Q: How does a binder grip a helical surface crowded with lysine, arginine and glutamate, where water competes for every polar contact and only scattered nonpolar side chains offer a foothold? The target is a tubulin-specific chaperone A-like protein from Bilateria, possibly one domain of it, and the binder is a 91-residue minibinder.

Target: MADGDTSACAPAVDKDLLKSIKIKSGVVKRVHKEGQYYVKEAEKLKQKVVKMKEDGADEYDVRKQEEVAQESESMIPDSERRLKVAIEDLKNVLSGVSDSDTATRETSEYKTAIEVLDAATQSAS

Starting binder: GRDDREEYRRELEAPLDRLERRVRRYGAPSPPFIATFDDVLEELAEITDSERLRRRIRALRKASNDRLKRRDVGSWLWLIKEAQRVVREFV

The two are predicted to dock like this:
Amino acid sequence: MADGDTSACAPAVDKDLLKSIKIKSGVVKRVHKEGQYYVKEAEKLKQKVVKMKEDGADEYDVRKQEEVAQESESMIPDSERRLKVAIEDLKNVLSGVSDSDTATRETSEYKTAIEVLDAATQSAS
Amino acid sequence: GRDDREEYRRELEAPLDRLERRVRRYGAPSPPFIATFDDVLEELAEITDSERLRRRIRALRKASNDRLKRRDVGSWLWLIKEAQRVVREFV
């Protein structure tokens, strides 16, 4: 009979560290997604302004639409800046995890952080 | 650290504040911004240790989701204000 004991290994993992990893990876994930939203929105809004002008829309309405488009445009470089900071913060926390700290590295928090970092780094380059 | 929590709160507040400004000025928010609103709430629910806060977030996500997305300006302002309160209570 195979006696491979599957007893749960409950290694002591620093809960404050896991919380920090979870928070910082959450910020990376959200800011990365926000940047993608703003790029798409800005393009759509700029096209809408062009069409409104071609259609002879009221100047007040065009100006208001331009303000919306401009706000979205301004959020792109802001989100890129915030993403770079968030990536650095996550990398710093992860760098504190020893290669031999298998318990931390097997947590869902750590694995998610690596996935999020990989995804965000692809977009940021 | 203390700086991490304050920075995190600011990162969550920014999209909510922008959504509020847009709703007050232009009415119903655009779909990408509604998605960002939901993302803020989902993220906070995953991070908070407070069961009470998690229940509030779940209720807000339900209220903002599905066929109710075309709510009037007043309803959206209420949702945004509640989300802002939730973010403030986290920190």

A: It has to match charges and shapes together, here with its first two helices. All structures and binding outcomes that follow are computed, not measured. Each round makes one substitution in the incumbent, the best design so far.

Q: Binder Y8, in the first helix, rests on the target's I23 and V27. What does Y8H do?

A: Predicted binding is weaker. Histidine keeps I23 and touches and hydrogen-bonds to target S20, but loses V27 as the pose shifts. The smaller, more polar ring probably covers this nonpolar patch less well.

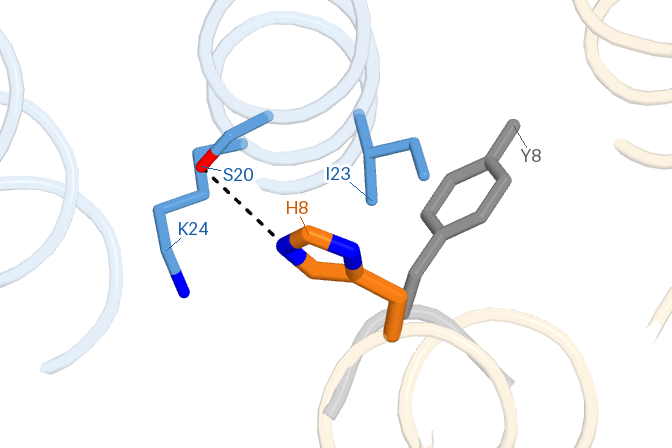
Y8H near target S20, I23 and K24, with the old side chain gray, the new one orange and target residues blue. Each close-up shows one of several predicted models, with close polar atoms joined by dashes; only those that persist from model to model count as bonds in the text.

Q: In the second helix, E43 lies against target G26 and R30 and forms a salt bridge with R30. How does E43L fare?

A: The modelled interface deteriorates sharply, and the binder has no reliable placement. New contacts cannot be read, but losing the charge that pairs with R30 is a plausible cause.

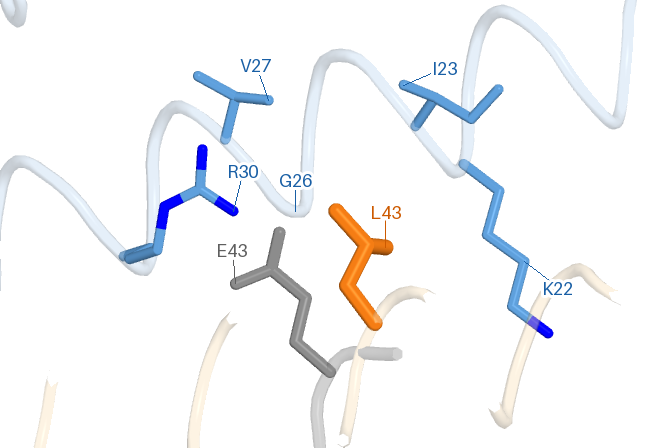
E43L with target K22, I23, G26, V27 and R30.

Q: R22, in the binder's first helix, pairs with target E41 and E71 and hydrogen-bonds to S72. What about R22A?

A: That design is less likely to bind, by the model. Alanine makes no lasting contact, and binder R25 also loses its salt bridge to target E67. This acidic patch seems to need a long, positive side chain.

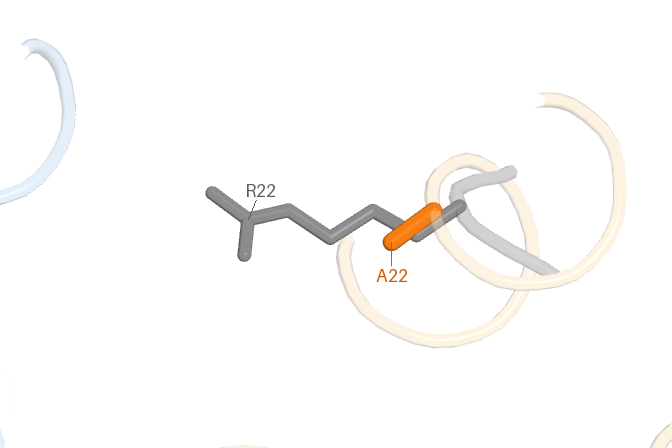
R22A, with no target residue close enough to draw.

Q: A35, in the second helix, touches target Y37. What happens with A35G?

A: Predicted binding is about the same. Glycine gives up the contact, so the methyl group apparently contributes little. The starting design remains the incumbent.

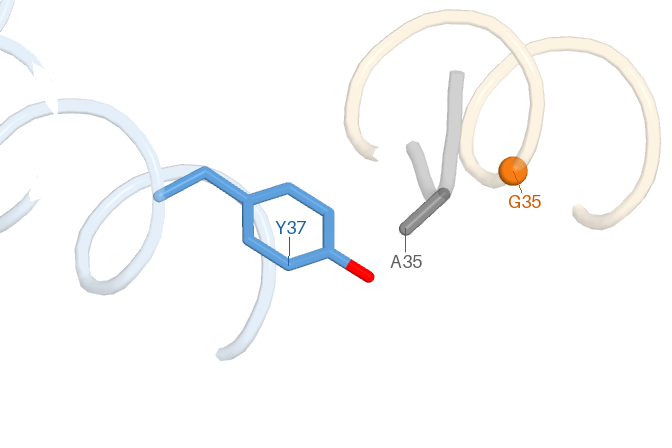
A35G beside target Y37.

Q: Further along that helix, V40 only grazes target R30. And V40W?

A: It is computed to be unfavorable. Tryptophan does settle against R30, but binder T36 loses target E34, and binder D39 its hydrogen bond to Y37. Despite new contacts elsewhere, the large ring may unsettle its neighbors.

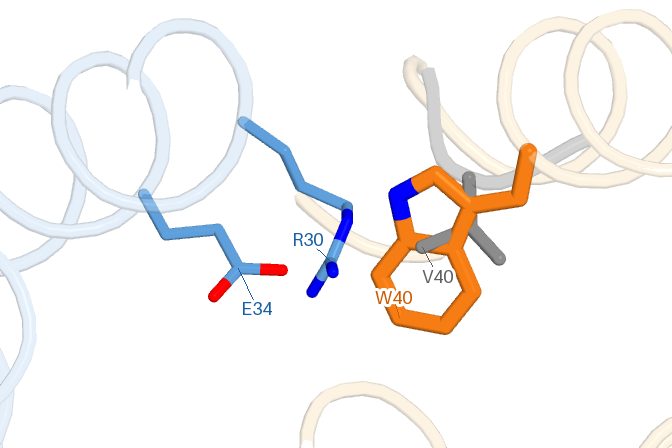
V40W with target R30 and E34.

Q: E46, late in the second helix, has a backbone hydrogen bond with target K22. What does reversing its charge with E46R do?

A: The prediction hardly moves. The bond persists, which suggests that it does not depend on the side chain's charge.

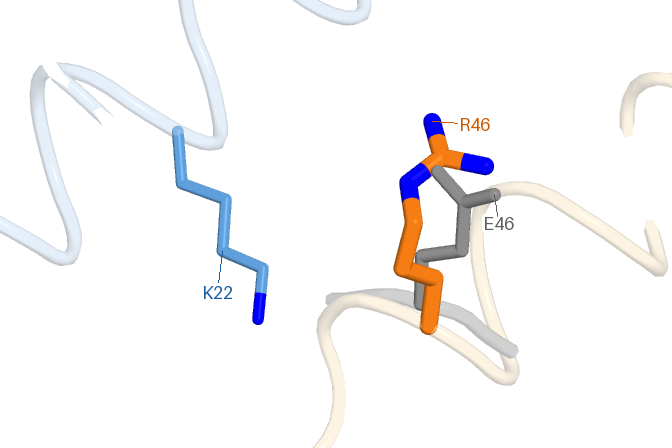
E46R beside target K22.

Q: E7, in the first helix, sits near the like charge of target D89. How does E7L compare?

A: The modelled interface is no better or worse. Leucine removes the like-charge pairing but finds no stable partner, so any repulsion there is probably mild.

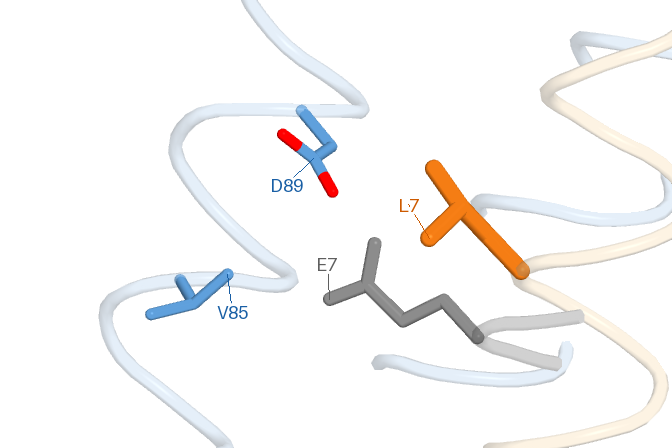
E7L with target V85 and D89.

Q: T36, in the second helix, leans on target E34. What comes of T36N?

A: The modelled interface improves, and T36N enters the incumbent. Asparagine hydrogen-bonds to E34 and lies against both E34 and Y37, while binder D39 and V40 now rest on target R30. Its amide probably reaches a partner that the shorter, branched threonine cannot.

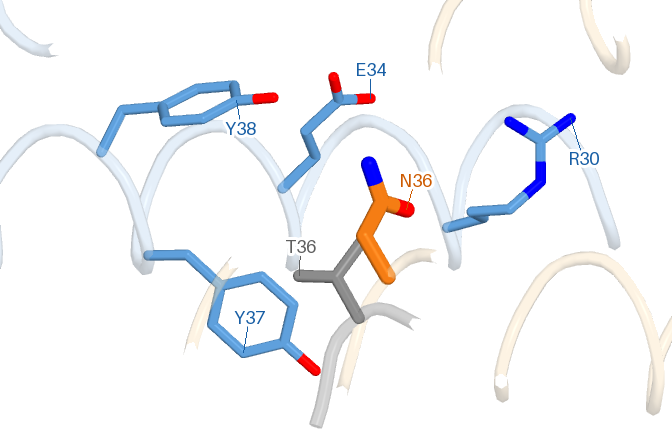
T36N with target R30, E34, Y37 and Y38.

Q: In this incumbent, first-helix E11 touches target V27 and forms salt bridges with R30 and R82. What of E11Y?

A: Predicted binding is much weaker. Tyrosine covers target V27 and V31 but gives up both salt bridges. Extra nonpolar contact apparently cannot replace an acid between two arginines.

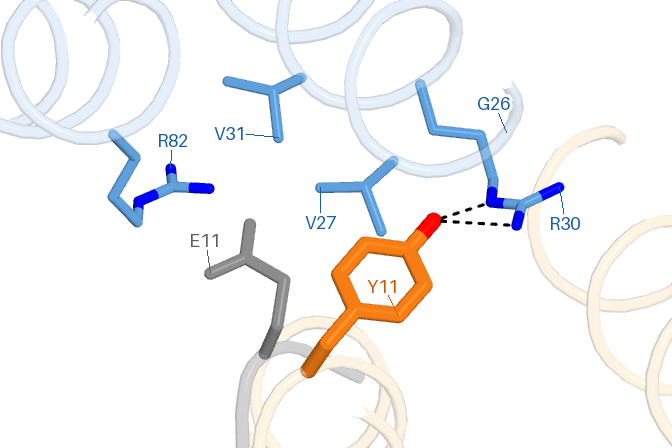
E11Y with target G26, V27, R30, V31 and R82.

Q: Binder V40 now rests on target R30. How does V40Q turn out?

A: It is computed to be strongly unfavorable. Glutamine still touches R30, but binder F33, N36 and D39 lose their packing against target Y38, E34 and R30, respectively. Together with the tryptophan result, this suggests that anything longer than valine disturbs the seating of this helix.

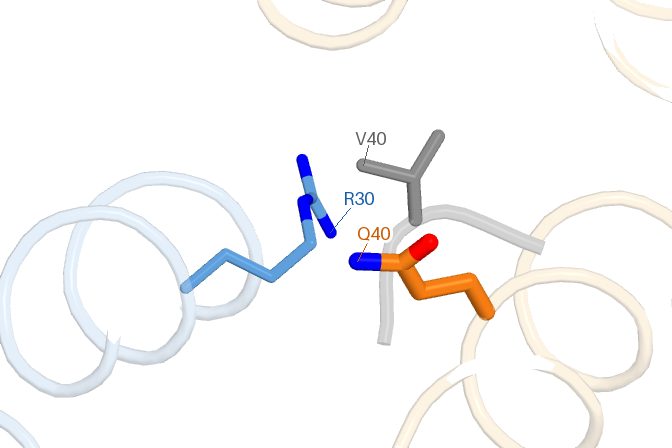
V40Q beside target R30.

Q: E46 still has its backbone bond with target K22. What if it is shortened, as E46D?

A: The design is about as likely to bind, by the model. The bond survives again, consistent with a position indifferent to side-chain length as well as charge.

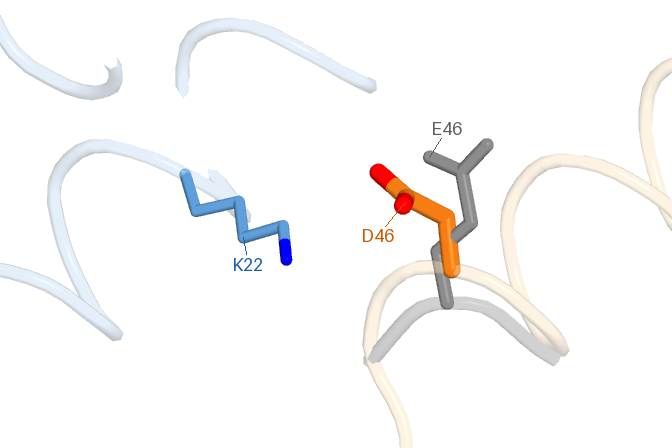
E46D beside target K22.

Q: Near the start of the first helix, D4 now just brushes target K24. What does D4L bring?

A: Predicted binding is stronger, and the incumbent becomes D4L+T36N. Leucine lies against target S20 and I23, and binder E7 gains a salt bridge with K24. A nonpolar side chain probably suits this edge better than an underused acid.

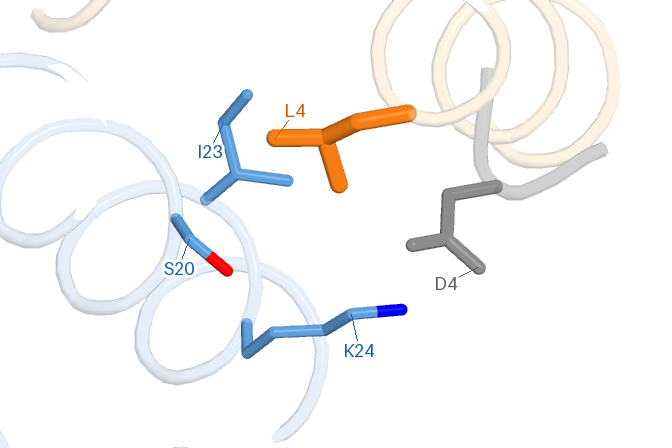
D4L with target S20, I23 and K24.

Q: S30, in the loop between the two helices, has only glancing contact with target E41. And S30A?

A: The modelled interface deteriorates. Alanine is just as marginal against E41, while binder D39 trades its packing on target R30 for K33. The hydroxyl may help shape the loop, but the contacts leave the cause unclear.

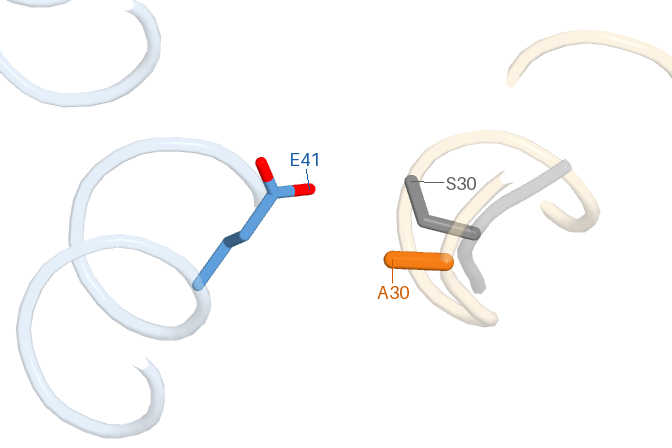
S30A near target E41.

Q: Binder L4 sits on target S20 and I23. How does its isomer do, in L4I?

A: Predicted binding is essentially unchanged. Isoleucine rests on target K24 instead, so nonpolar character may matter more here than one exact contact. Leucine stays.

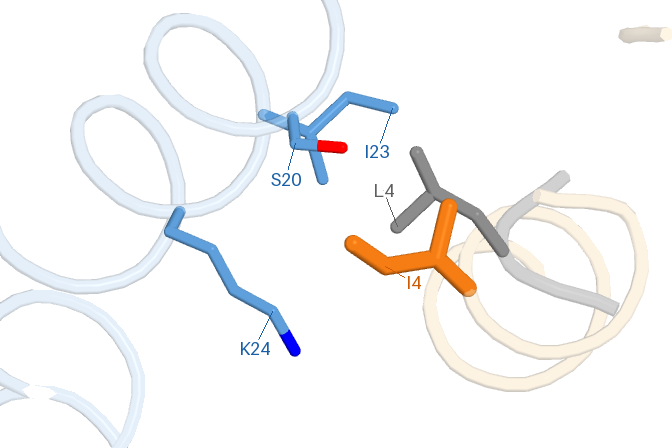
L4I with target S20, I23 and K24.

Q: Binder A35 still touches target Y37. What follows from A35E?

A: The design is more likely to bind, by the model, making D4L+A35E+T36N the incumbent. Glutamate forms a salt bridge with target K33, and the pose shifts: binder Y8 reaches K19 and E11 pairs with K24, while L4 leaves S20 and I23. The new charge pair probably helps, though its share cannot be separated from the rearrangement.

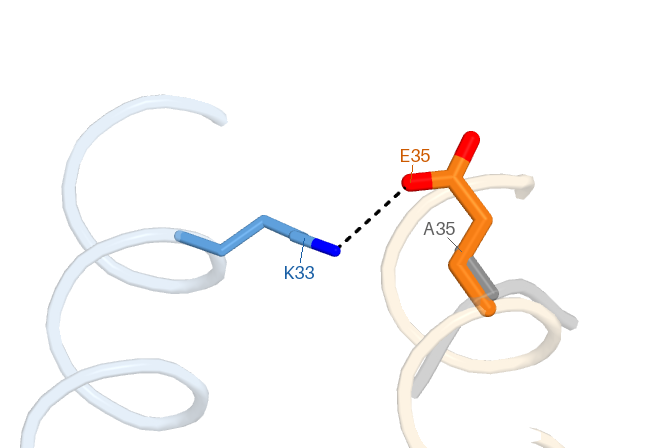
A35E beside target K33.

Q: G27, in the loop after the first helix, has no lasting contact with the target. What does G27R do?

A: The modelled interface deteriorates badly. Arginine finds no partner either, and the pose shifts, taking binder Y8 off target K19 and E11 off K24. The turn may need backbone angles that glycine adopts most easily.

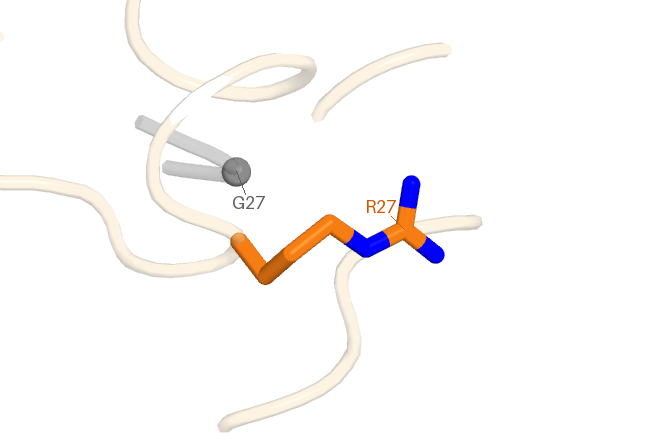
G27R, with no target residue near enough to show.

Q: P32, at the start of the second helix, lies against target K33 and Y37. How about P32V?

A: It is computed to be roughly neutral. Valine keeps both contacts and adds target E34, so either compact nonpolar residue seems adequate. Proline stays.

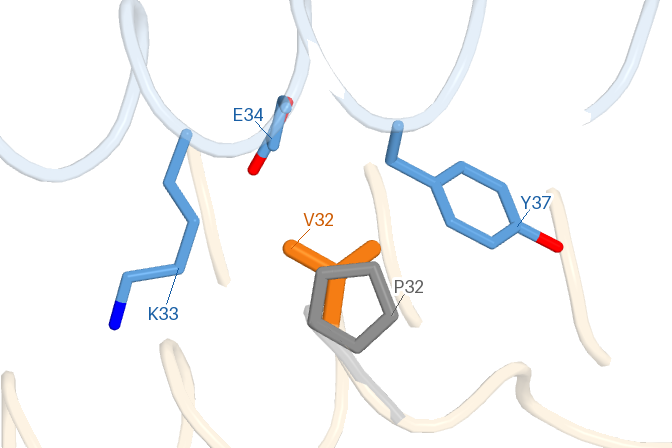
P32V with target K33, E34 and Y37.

Q: D49, in the loop after the second helix, holds no steady contact in this incumbent. What is the effect of D49W?

A: Predicted binding is far weaker. Tryptophan does not engage the target either, and binder Y26 and S30 lose hydrogen bonds to target E71 and Y37. Aspartate may stabilize the loop, but the local contacts do not explain so large a drop.

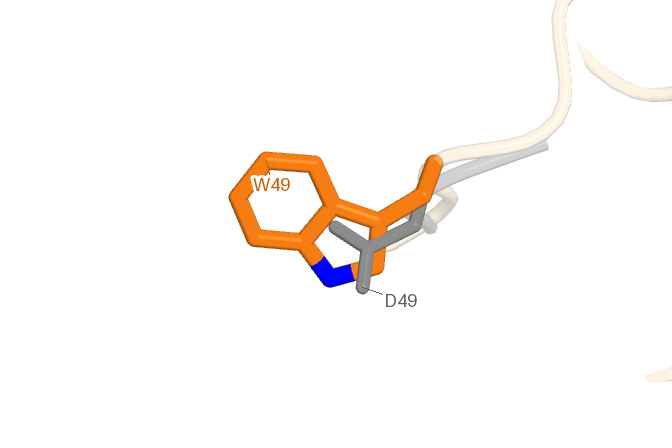
D49W, with no target residue within drawing range.

Q: Binder N36 now rests on target R30 and hydrogen-bonds to its backbone and to E34. What happens with N36M?

A: The substitution is computed to be unfavorable. Methionine lies against target E34 and Y37, but both hydrogen bonds vanish and the pose shifts. Since threonine also trails asparagine, the amide's bonding seems to matter more than packing alone.

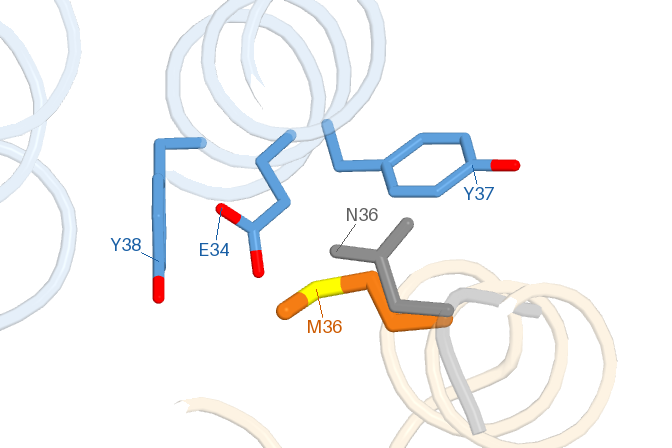
N36M with target E34, Y37 and Y38.

Q: Which design comes out best overall?

A: D4L+A35E+T36N does. Its predicted binding is much stronger than the starting design's, and its interface is modelled with confidence.

Final binder: GRDLREEYRRELEAPLDRLERRVRRYGAPSPPFIENFDDVLEELAEITDSERLRRRIRALRKASNDRLKRRDVGSWLWLIKEAQRVVREFV

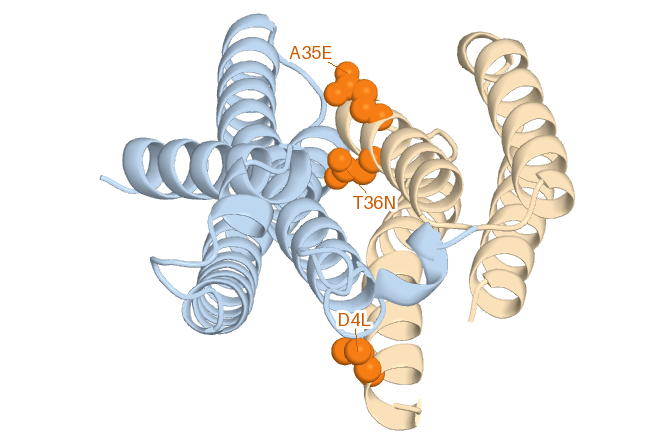
The final complex, with the target pale blue, the binder pale orange and side chains that differ from the start as orange spheres.

Q: What does this target want from a binder?

A: The predictions favor acids along its basic stretch: binder E11 facing target K24 in the final pose, E35 facing K33, and E43 facing R30. They favor arginine at binder position 22 for target E41, and asparagine at 36 to hydrogen-bond with E34 and the backbone of R30.

The preferred nonpolar contacts are tyrosine at binder position 8 over target I23 and a compact valine at 40 against R30. Leucine or isoleucine suits position 4, although leucine's contacts fade in the final pose. Binder positions 7, 32 and 46 tolerate the substitutions tried.

The predictions argue against trading salt bridges or hydrogen bonds for hydrophobic bulk, and against enlarging position 40. They also favor keeping the binder's loop residues G27, S30 and D49, since even a residue with little direct contact can affect the modelled interface.